# Designing a minibinder against a MarR family regulator

The target is a MarR family transcriptional regulator from Eubacteriales.

Target sequence: MQPCKPTPDEPLGRLFAHTSKLHRDLFRKLAHRNGLEHGQPIALAVIIANEGISQRQLSEKLFITPASTTALLQKLEKAGLIERMPDPNDQRAFCIYATEKGRMVDQQMKEGLKELEEACFHNFTEQELKEFRRLLLKLHDNLCNLNEQEWRGNT

Starting binder sequence: SAEERRARIVRERVRILRRLNELLEEKKGSPQAENIDSLTQMLLAFADNDDEQEQVNKILRSFVEELEQ

Predicted starting complex, target first:
């Protein structure tokens, strides 16, 4: 924890990169603490929003292959987060449902995400948040312009 | 090339998120908007590689389409 603390004179680009990575890593830690692996929080949330969705429809909504969908569903089912039932209109297909545990885990993820965002800014004043947003948007616009200009990578 | 692909992914992301944010503000407070906002935050932290970044763009575009209906 202390080895990750930036210094006051660290170049801004490195400070931004370090801070952004830490924020993302904390989100991934939140998912892991809720028993969720890579991609599972998204898949579970989509299933809950579309209970009874077919495995094919889930593959389409997540834009992944049928094989990847099968592997993802097997892990979620093993964790007790979903169940699969034969589609009454096509017994070769399955309809996907979240379990009570799955709904609880999804709710905990969403609550945790809100708590993480609140903790990230807990000691900012209203004016500091307003200024931070303005400056962050300014940086974002500059980076978008550089991406369009192929800056320093144009060969 | 991989560099050209990454640049296109970023360009698309910026365009999609600008439109998505407009729609989320218009529908602020609705259960649909709150759910899509949460999923968007999860998606932006998800991707580890260019294929997953393109997947994220496709899902976000589908959210825009859903909100425009």
């Amino acid at each position: 924890m202390q080895p990750c603390k930036p210094t006051p004179d660290e170049p801004l680009g490195r400070l931004f990169a370090h801070t952004s990575k830490l924020h993302r890593d904390l989100f991934r830690k939140l998912a892991h603490r809720n028993g969720l692996e890579h991609g599972q929080p998204i898949a579970l949330a989509v299933i809950i929003a579309n209970e009874g969705i077919s495995q094919r429809q889930l593959s389409e909504k997540l834009f992944i292959t049928p094989a990847s969908t099968t592997a993802l569903l097997q892990k979620l089912e093993k964790a007790g987060l979903i169940e699969r039932m034969p589609d009454p209109n096509d017994q070769r297909a399955f309809c996907i449902y979240a379990t009570e545990k799955g709904r609880m885990v999804d709710q905990q993820m969403k609550e945790g995400l809100k708590e993480l965002e609140e903790a990230c800014f807990h000691n900012f004043t209203e004016q500091e948040l307003k200024e931070f947003r303005r400056l962050l948007l300014k940086l974002h616009d500059n980076l978008c312009n550089l991406n369009e200009q192929e800056w320093r990578g144009n060969t | 090339s991989a560099e050209e692909r990454r640049a296109r992914i970023v360009r698309e992301r910026v365009r999609i998120l600008r439109r998505l944010n407009e729609l989320l503000e218009e529908k602020k407070g609705s259960p649909q908007a709150e759910n899509i906002d949460s999923l968007t935050q999860m998606l932006l932290a998800f991707a580890d590689n260019d294929d997953e970044q393109e997947q994220v763009n496709k899902i976000l575009r589908s959210f825009v389409e859903e909100l425009e209906q």

All structures and mutation effects described here came from computation, with nothing measured in the lab.

## Contacts around target H38, F63 and C144

The first variant was E3->L + F46->H + K58->M. Binder E3 had no consistent contact, K58 rested on target F63, and F46 lay against target H38, G39 and I42, with a backbone hydrogen bond to R28. The variant ranked far worse than the starting design. It could not be placed reliably on the target, so no single mutation can be blamed.

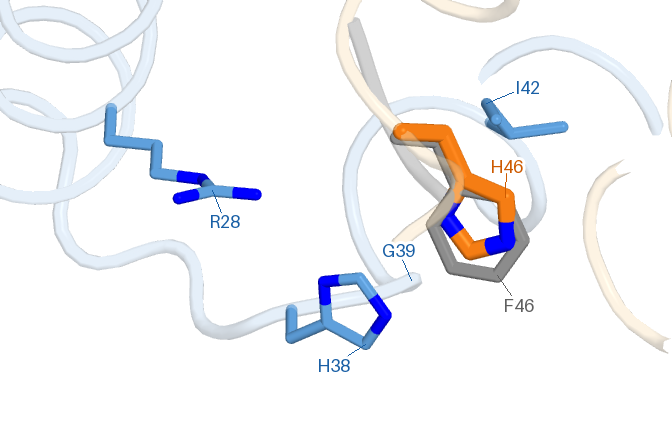
F46->H beside target R28, H38, G39 and I42, with the old side chain gray, the new one orange and target residues blue. Each close-up shows one of several predicted models, with close polar atoms joined by dashes; the description keeps to bonds found in a majority of the models.

I59->M changed a residue on binder helix 3 that touched target L62 and F63. It was predicted to bind more tightly and became the best design so far. Methionine kept both contacts and also reached target I42, probably because its longer, flexible chain spans more of this hydrophobic patch. Elsewhere, binder A45 gained a backbone hydrogen bond to target R24, and binder Q55 met target F63.

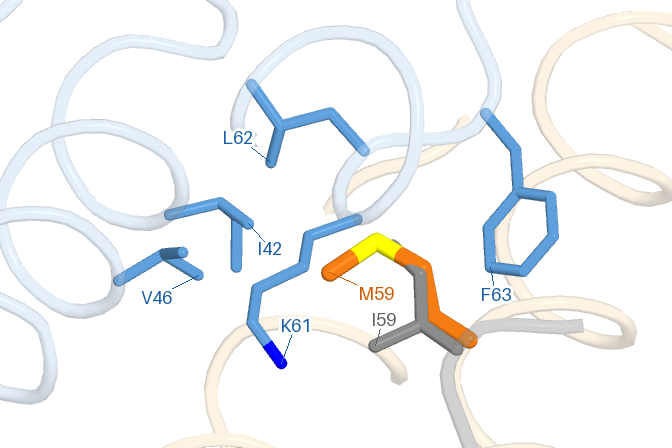
I59->M with target I42, L62 and F63.

On binder helix 1, V14->E replaced a valine lying against target H140 and C144. The result was a predicted loss against the I59->M design. Glutamate retained only the C144 contact, suggesting that a compact nonpolar group fits here better than a charge that prefers water.

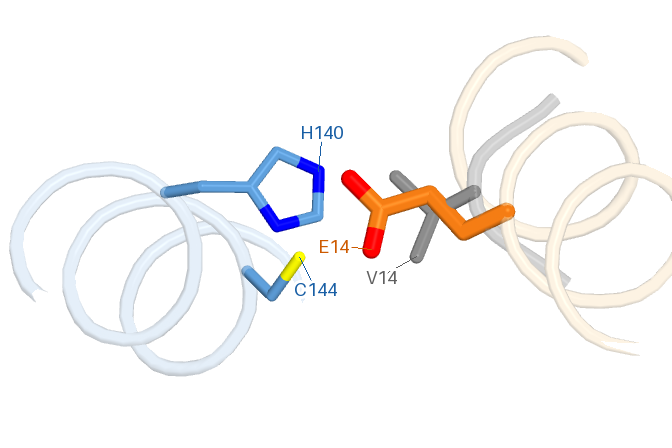
V14->E next to target H140 and C144.

Next came R18->F + F46->Y + E52->S. Binder R18 formed a salt bridge with target D141, F46 covered target H38, G39 and I42, and E52 hydrogen-bonded to H38. This combination was predicted to weaken binding greatly. Neither F18 nor S52 held a steady contact, Y46 touched only target A31 and H38, and the backbone hydrogen bonds from binder A45 and A47 to target R24 disappeared. Both the lost polar pairings and the shifted ring may have contributed.

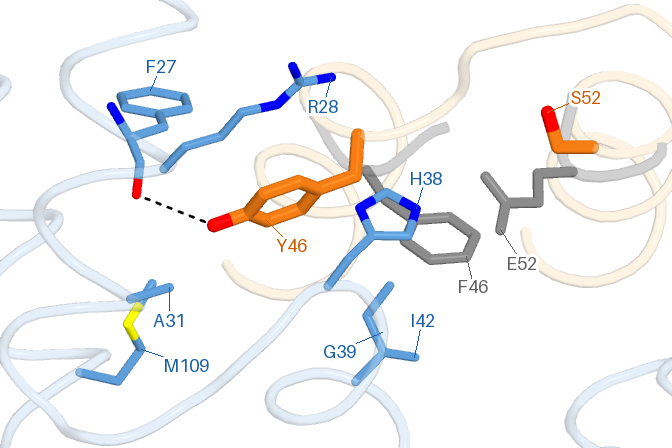
F46->Y + E52->S near target A31, H38, G39 and I42.

K58->N shortened the binder side chain that leaned on target F63 and removed its charge. Predicted binding was essentially unchanged, and the mutation was not kept. Asparagine still met F63, so the contact apparently did not need a positive charge.

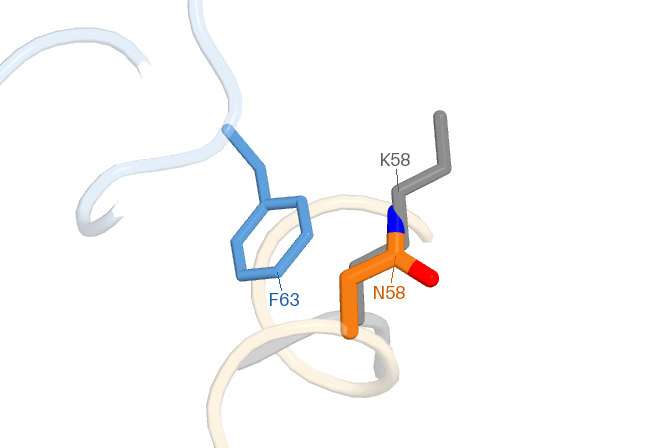
K58->N beside target F63.

K58->R offered the same target ring a broader cationic group in place of lysine. It also ranked about level with the best design so far, and lysine stayed. Arginine preserved the F63 contact, which suggests a position tolerant of different polar side chains.

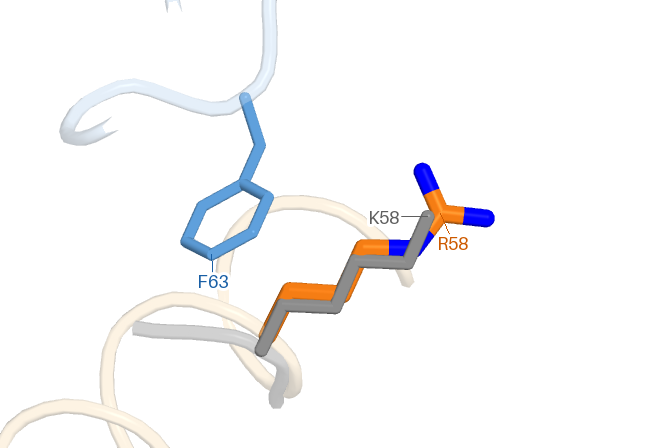
K58->R beside target F63.

E52->K reversed the charge of the binder residue that touched and hydrogen-bonded to target H38. On its own, it caused a large predicted loss. No dependable bound arrangement emerged. A plausible reason is that glutamate can accept a hydrogen bond from histidine, whereas charged lysine cannot.

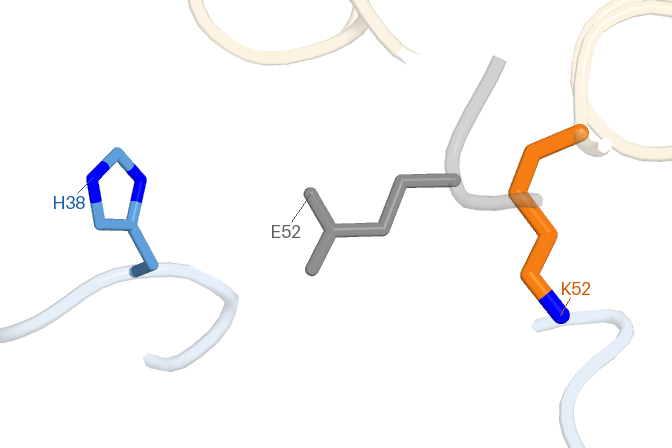
E52->K with target H38.

In V14->L + F46->H + D48->E, the binder's valine had touched target H140 and C144, and its phenylalanine H38, G39 and I42. D48, in a binder loop, had formed salt bridges with target R24 and R28 and touched H38. The variant ranked far worse. L14 traded target H140 for L143, H46 lost target G39 and the bond to R28, and E48 hydrogen-bonded to H38 without either salt bridge. Backbone bonds to target R24 also vanished, so disengaging the arginines may explain part of the drop.

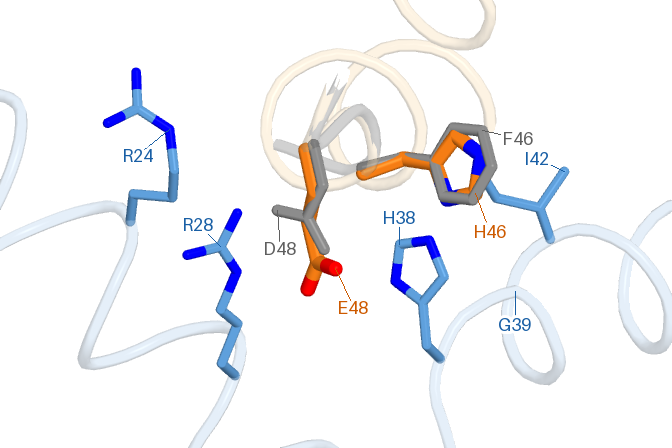
F46->H + D48->E among target R24, R28, H38 and I42.

## Binder helix 2 and the adjoining loop

S38->Y + A45->L + F46->E altered one face of helix 2. Binder S38 only grazed target K110 and L113, A45 touched target F27 with backbone bonds to R24 and R28, and F46 sat against target H38, G39 and I42. The set was predicted to improve binding and joined M59 in the best design so far.

Y38 lay against target D106, M109, K110 and L113, hydrogen-bonding to both the side chain and backbone of D106. L45 reached target H23, R24 and F27, while E46 touched target F27 and H38 and bonded to the G39 backbone. The larger residues at 38 and 45 probably filled unused space, though their contributions were not isolated.

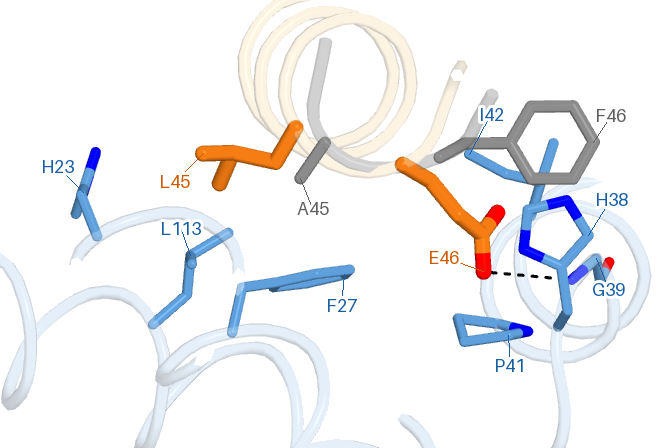
A45->L + F46->E with target H23, F27, H38 and G39.

Q41->F + M42->L + M59->R followed. Binder Q41 touched target L113, M42 sat among target F27, P41, I42 and L113, and M59 spanned target I42, L62 and F63. The variant was predicted to bind much more weakly. F41 added target E117, but L42 lost L113, and R59 gave up target I42 while bonding to the L62 backbone. Binder Y38 also lost target M109 and its bond to the D106 backbone. Poorer hydrophobic packing is a likely cause.

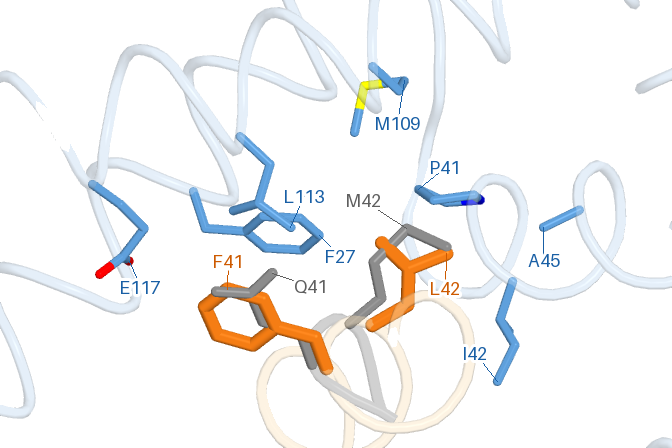
Q41->F + M42->L near target F27, P41, I42, L113 and E117.

V10->A + E46->F + D48->E trimmed a binder valine touching target N147, restored phenylalanine where glutamate met target F27, H38 and G39, and lengthened the acid paired with target R24 and R28. This gave a predicted gain, and all three mutations were carried forward.

F46 again covered target H38, G39 and I42, while E48 paired with R28 and touched H38. Binder Y38 added target A45, and binder L39 added target I42 and V46. This broader nonpolar contact may have outweighed losses on helix 1, where A10 only brushed target N147 and binder R11 lost its salt bridge to target E148.

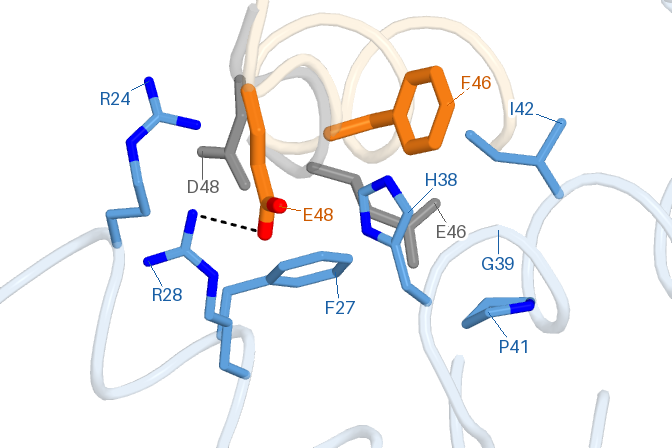
E46->F + D48->E with target R24, R28, H38 and I42.

Y38->D + L39->V + F46->S shrank three binder side chains: Y38 from the site around target D106, L39 from target I42, A45 and V46, and F46 from target H38, G39 and I42. It ranked far below the best design so far and yielded no trustworthy complex. Removing so much nonpolar surface, while putting an acid near target D106, could account for that.

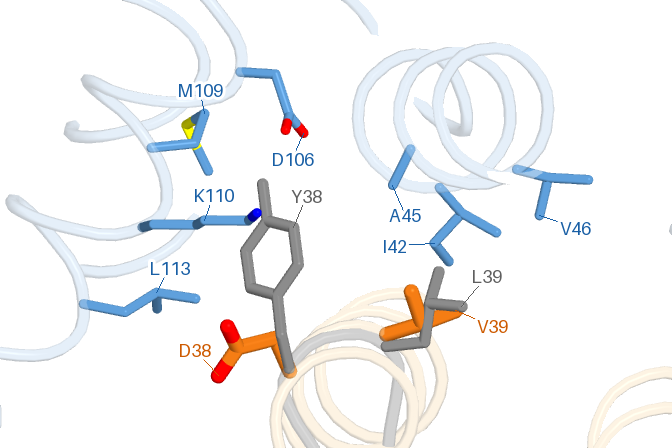
Y38->D + L39->V with target I42, V46, D106 and K110.

In E3->L + L39->M + E48->P, binder E3 had no regular partner, L39 touched target I42, A45 and V46, and E48 engaged target R28 and H38. The mutations were predicted to impair binding severely. L3 stayed unengaged and M39 kept leucine's partners, but P48 lost the salt bridge and scarcely reached H38. Contacts also shifted along helix 2, with binder L45 losing target H23. Proline's missing charge and constrained backbone make it the likeliest culprit, although it was not tested alone.

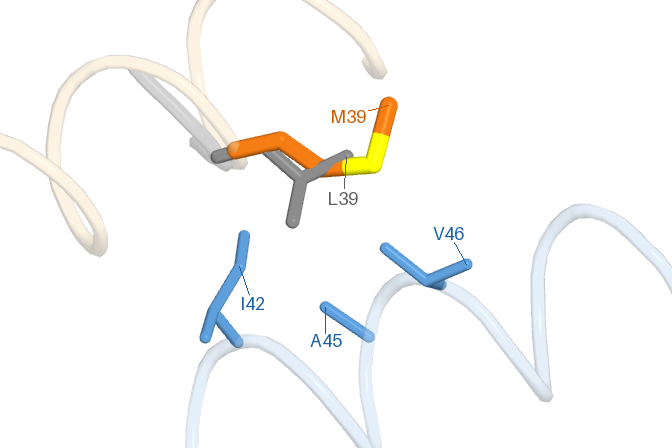
L39->M against target I42, A45 and V46.

L39->I + E48->D + K58->R revisited the same binder leucine and loop acid, along with the lysine on target F63. Predicted binding hardly moved, so the best design so far stood. I39 touched only target A45, D48 paired with both target R24 and R28, and R58 stayed on F63. The added salt bridge may have offset the reduced packing.

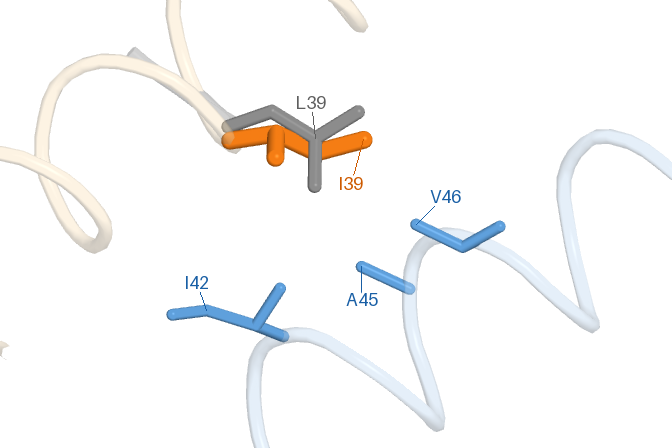
L39->I against target I42, A45 and V46.

## Binder helices 2 and 3 around target I42, L62 and F63

L43->D + K58->I + M59->L changed binder L43, which touched target I42, K58, which touched target F63, and M59, which touched both as well as target L62. The predicted loss was large, with no credible placement on the target. Burying aspartate against I42 would probably be costly, but the other mutations may also have mattered.

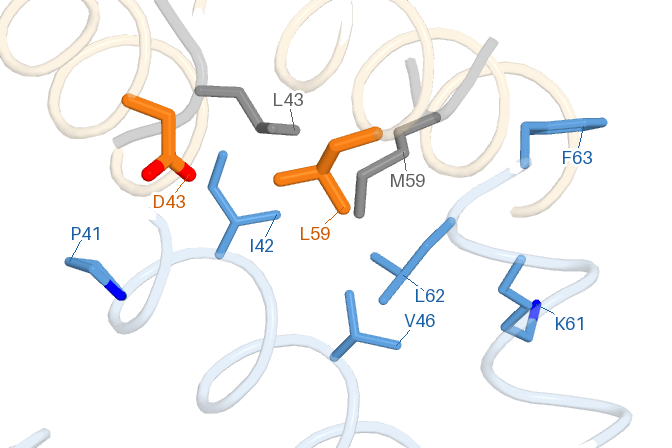
L43->D + M59->L near target I42, L62 and F63.

Y38->W + L45->Y + M59->E replaced the binder tyrosine bonded to target D106, the leucine on target H23 and F27, and the methionine on target I42, L62 and F63. This variant ranked far worse, and its bound position was too uncertain to interpret. The bulkier rings may not have fitted, and glutamate seems a poor match for a hydrophobic patch.

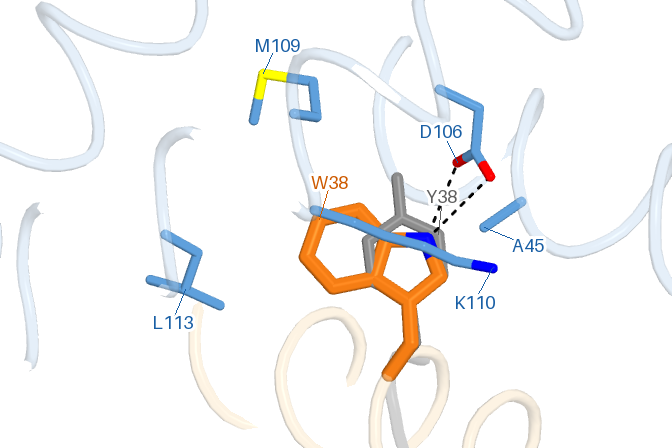
Y38->W among target D106, M109, K110 and L113.

Before R11->K + L43->R + Q55->N, binder R11 skimmed target N147 and E148, L43 met target I42, and Q55 touched target L62 and F63 and bonded to the L62 backbone. Much weaker binding was predicted. K11 bonded to the target E148 backbone, R43 still met I42, and N55 moved its hydrogen bond to the F63 backbone. Binder Y38 lost target D106 altogether, perhaps because a charge beside I42 or the shorter amide shifted the binder.

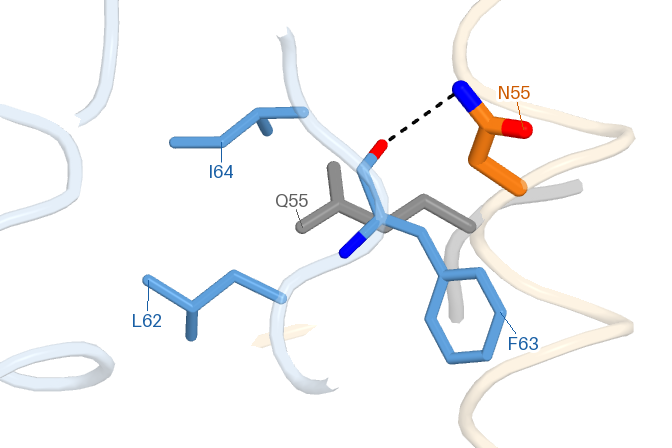
Q55->N with target L62, F63 and I64.

M59->Y put an aromatic ring where the binder's methionine met target I42, L62 and F63. It was predicted to weaken binding sharply. Tyrosine kept those partners and added a hydrogen bond to the L62 backbone, so its own contacts do not explain the result. Binder L39, however, lost target I42 and V46, hinting that the rigid ring disturbed the neighboring helix's fit.

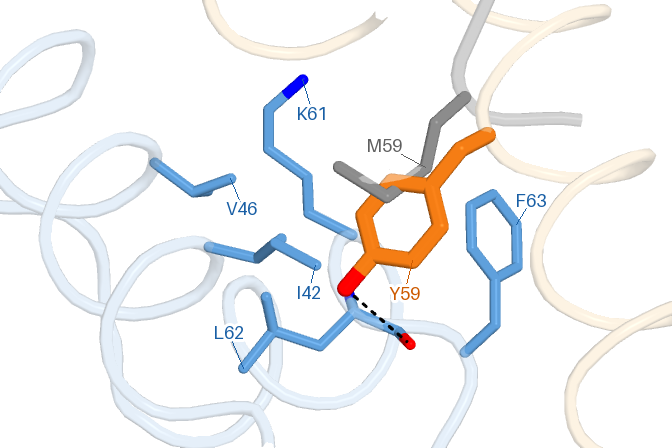
M59->Y with target I42, V46, L62 and F63.

## The whole interface

The best design overall carried V10->A + S38->Y + A45->L + D48->E + I59->M. It ranked far better than the start, and its interface was modelled with confidence.

Final binder sequence: SAEERRARIARERVRILRRLNELLEEKKGSPQAENIDYLTQMLLLFAENDDEQEQVNKMLRSFVEELEQ

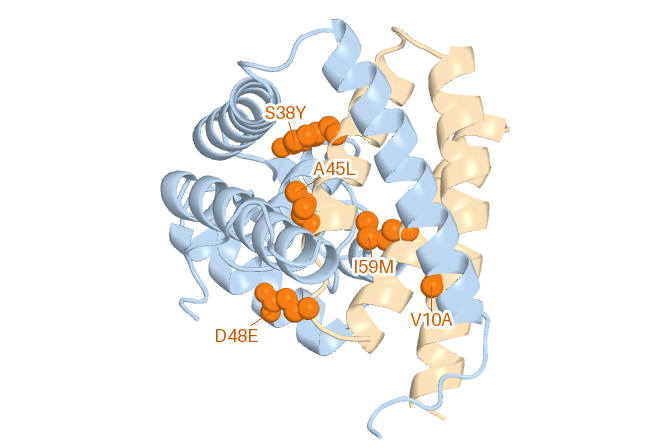
The final complex, with the target pale blue, the binder pale orange and side chains that differ from the start as orange spheres.

The predictions favor a largely hydrophobic face on binder helix 2. L39, M42, L43 and F46 surround target I42, L45 covers target H23 and F27, and Y38 combines ring packing with hydrogen bonds to target D106. These preferences come from combined mutations, and glutamate at 46 did appear in one improved design. On binder helix 3, flexible, nonpolar methionine at 59 suits target I42, L62 and F63 better than isoleucine or tyrosine, while Q55 bonds to the target L62 backbone.

Around that core, the predictions favor glutamate at binder 52 for target H38, either acid at 48 for target R28, and valine at 14 for target C144. Binder position 58 tolerates lysine, arginine or asparagine. Single mutations argue against lysine at 52, glutamate at 14 and tyrosine at 59. Less directly, the combined variants argue against charges at 43 or 59, proline at 48, and shrinking the large side chains of helix 2 together.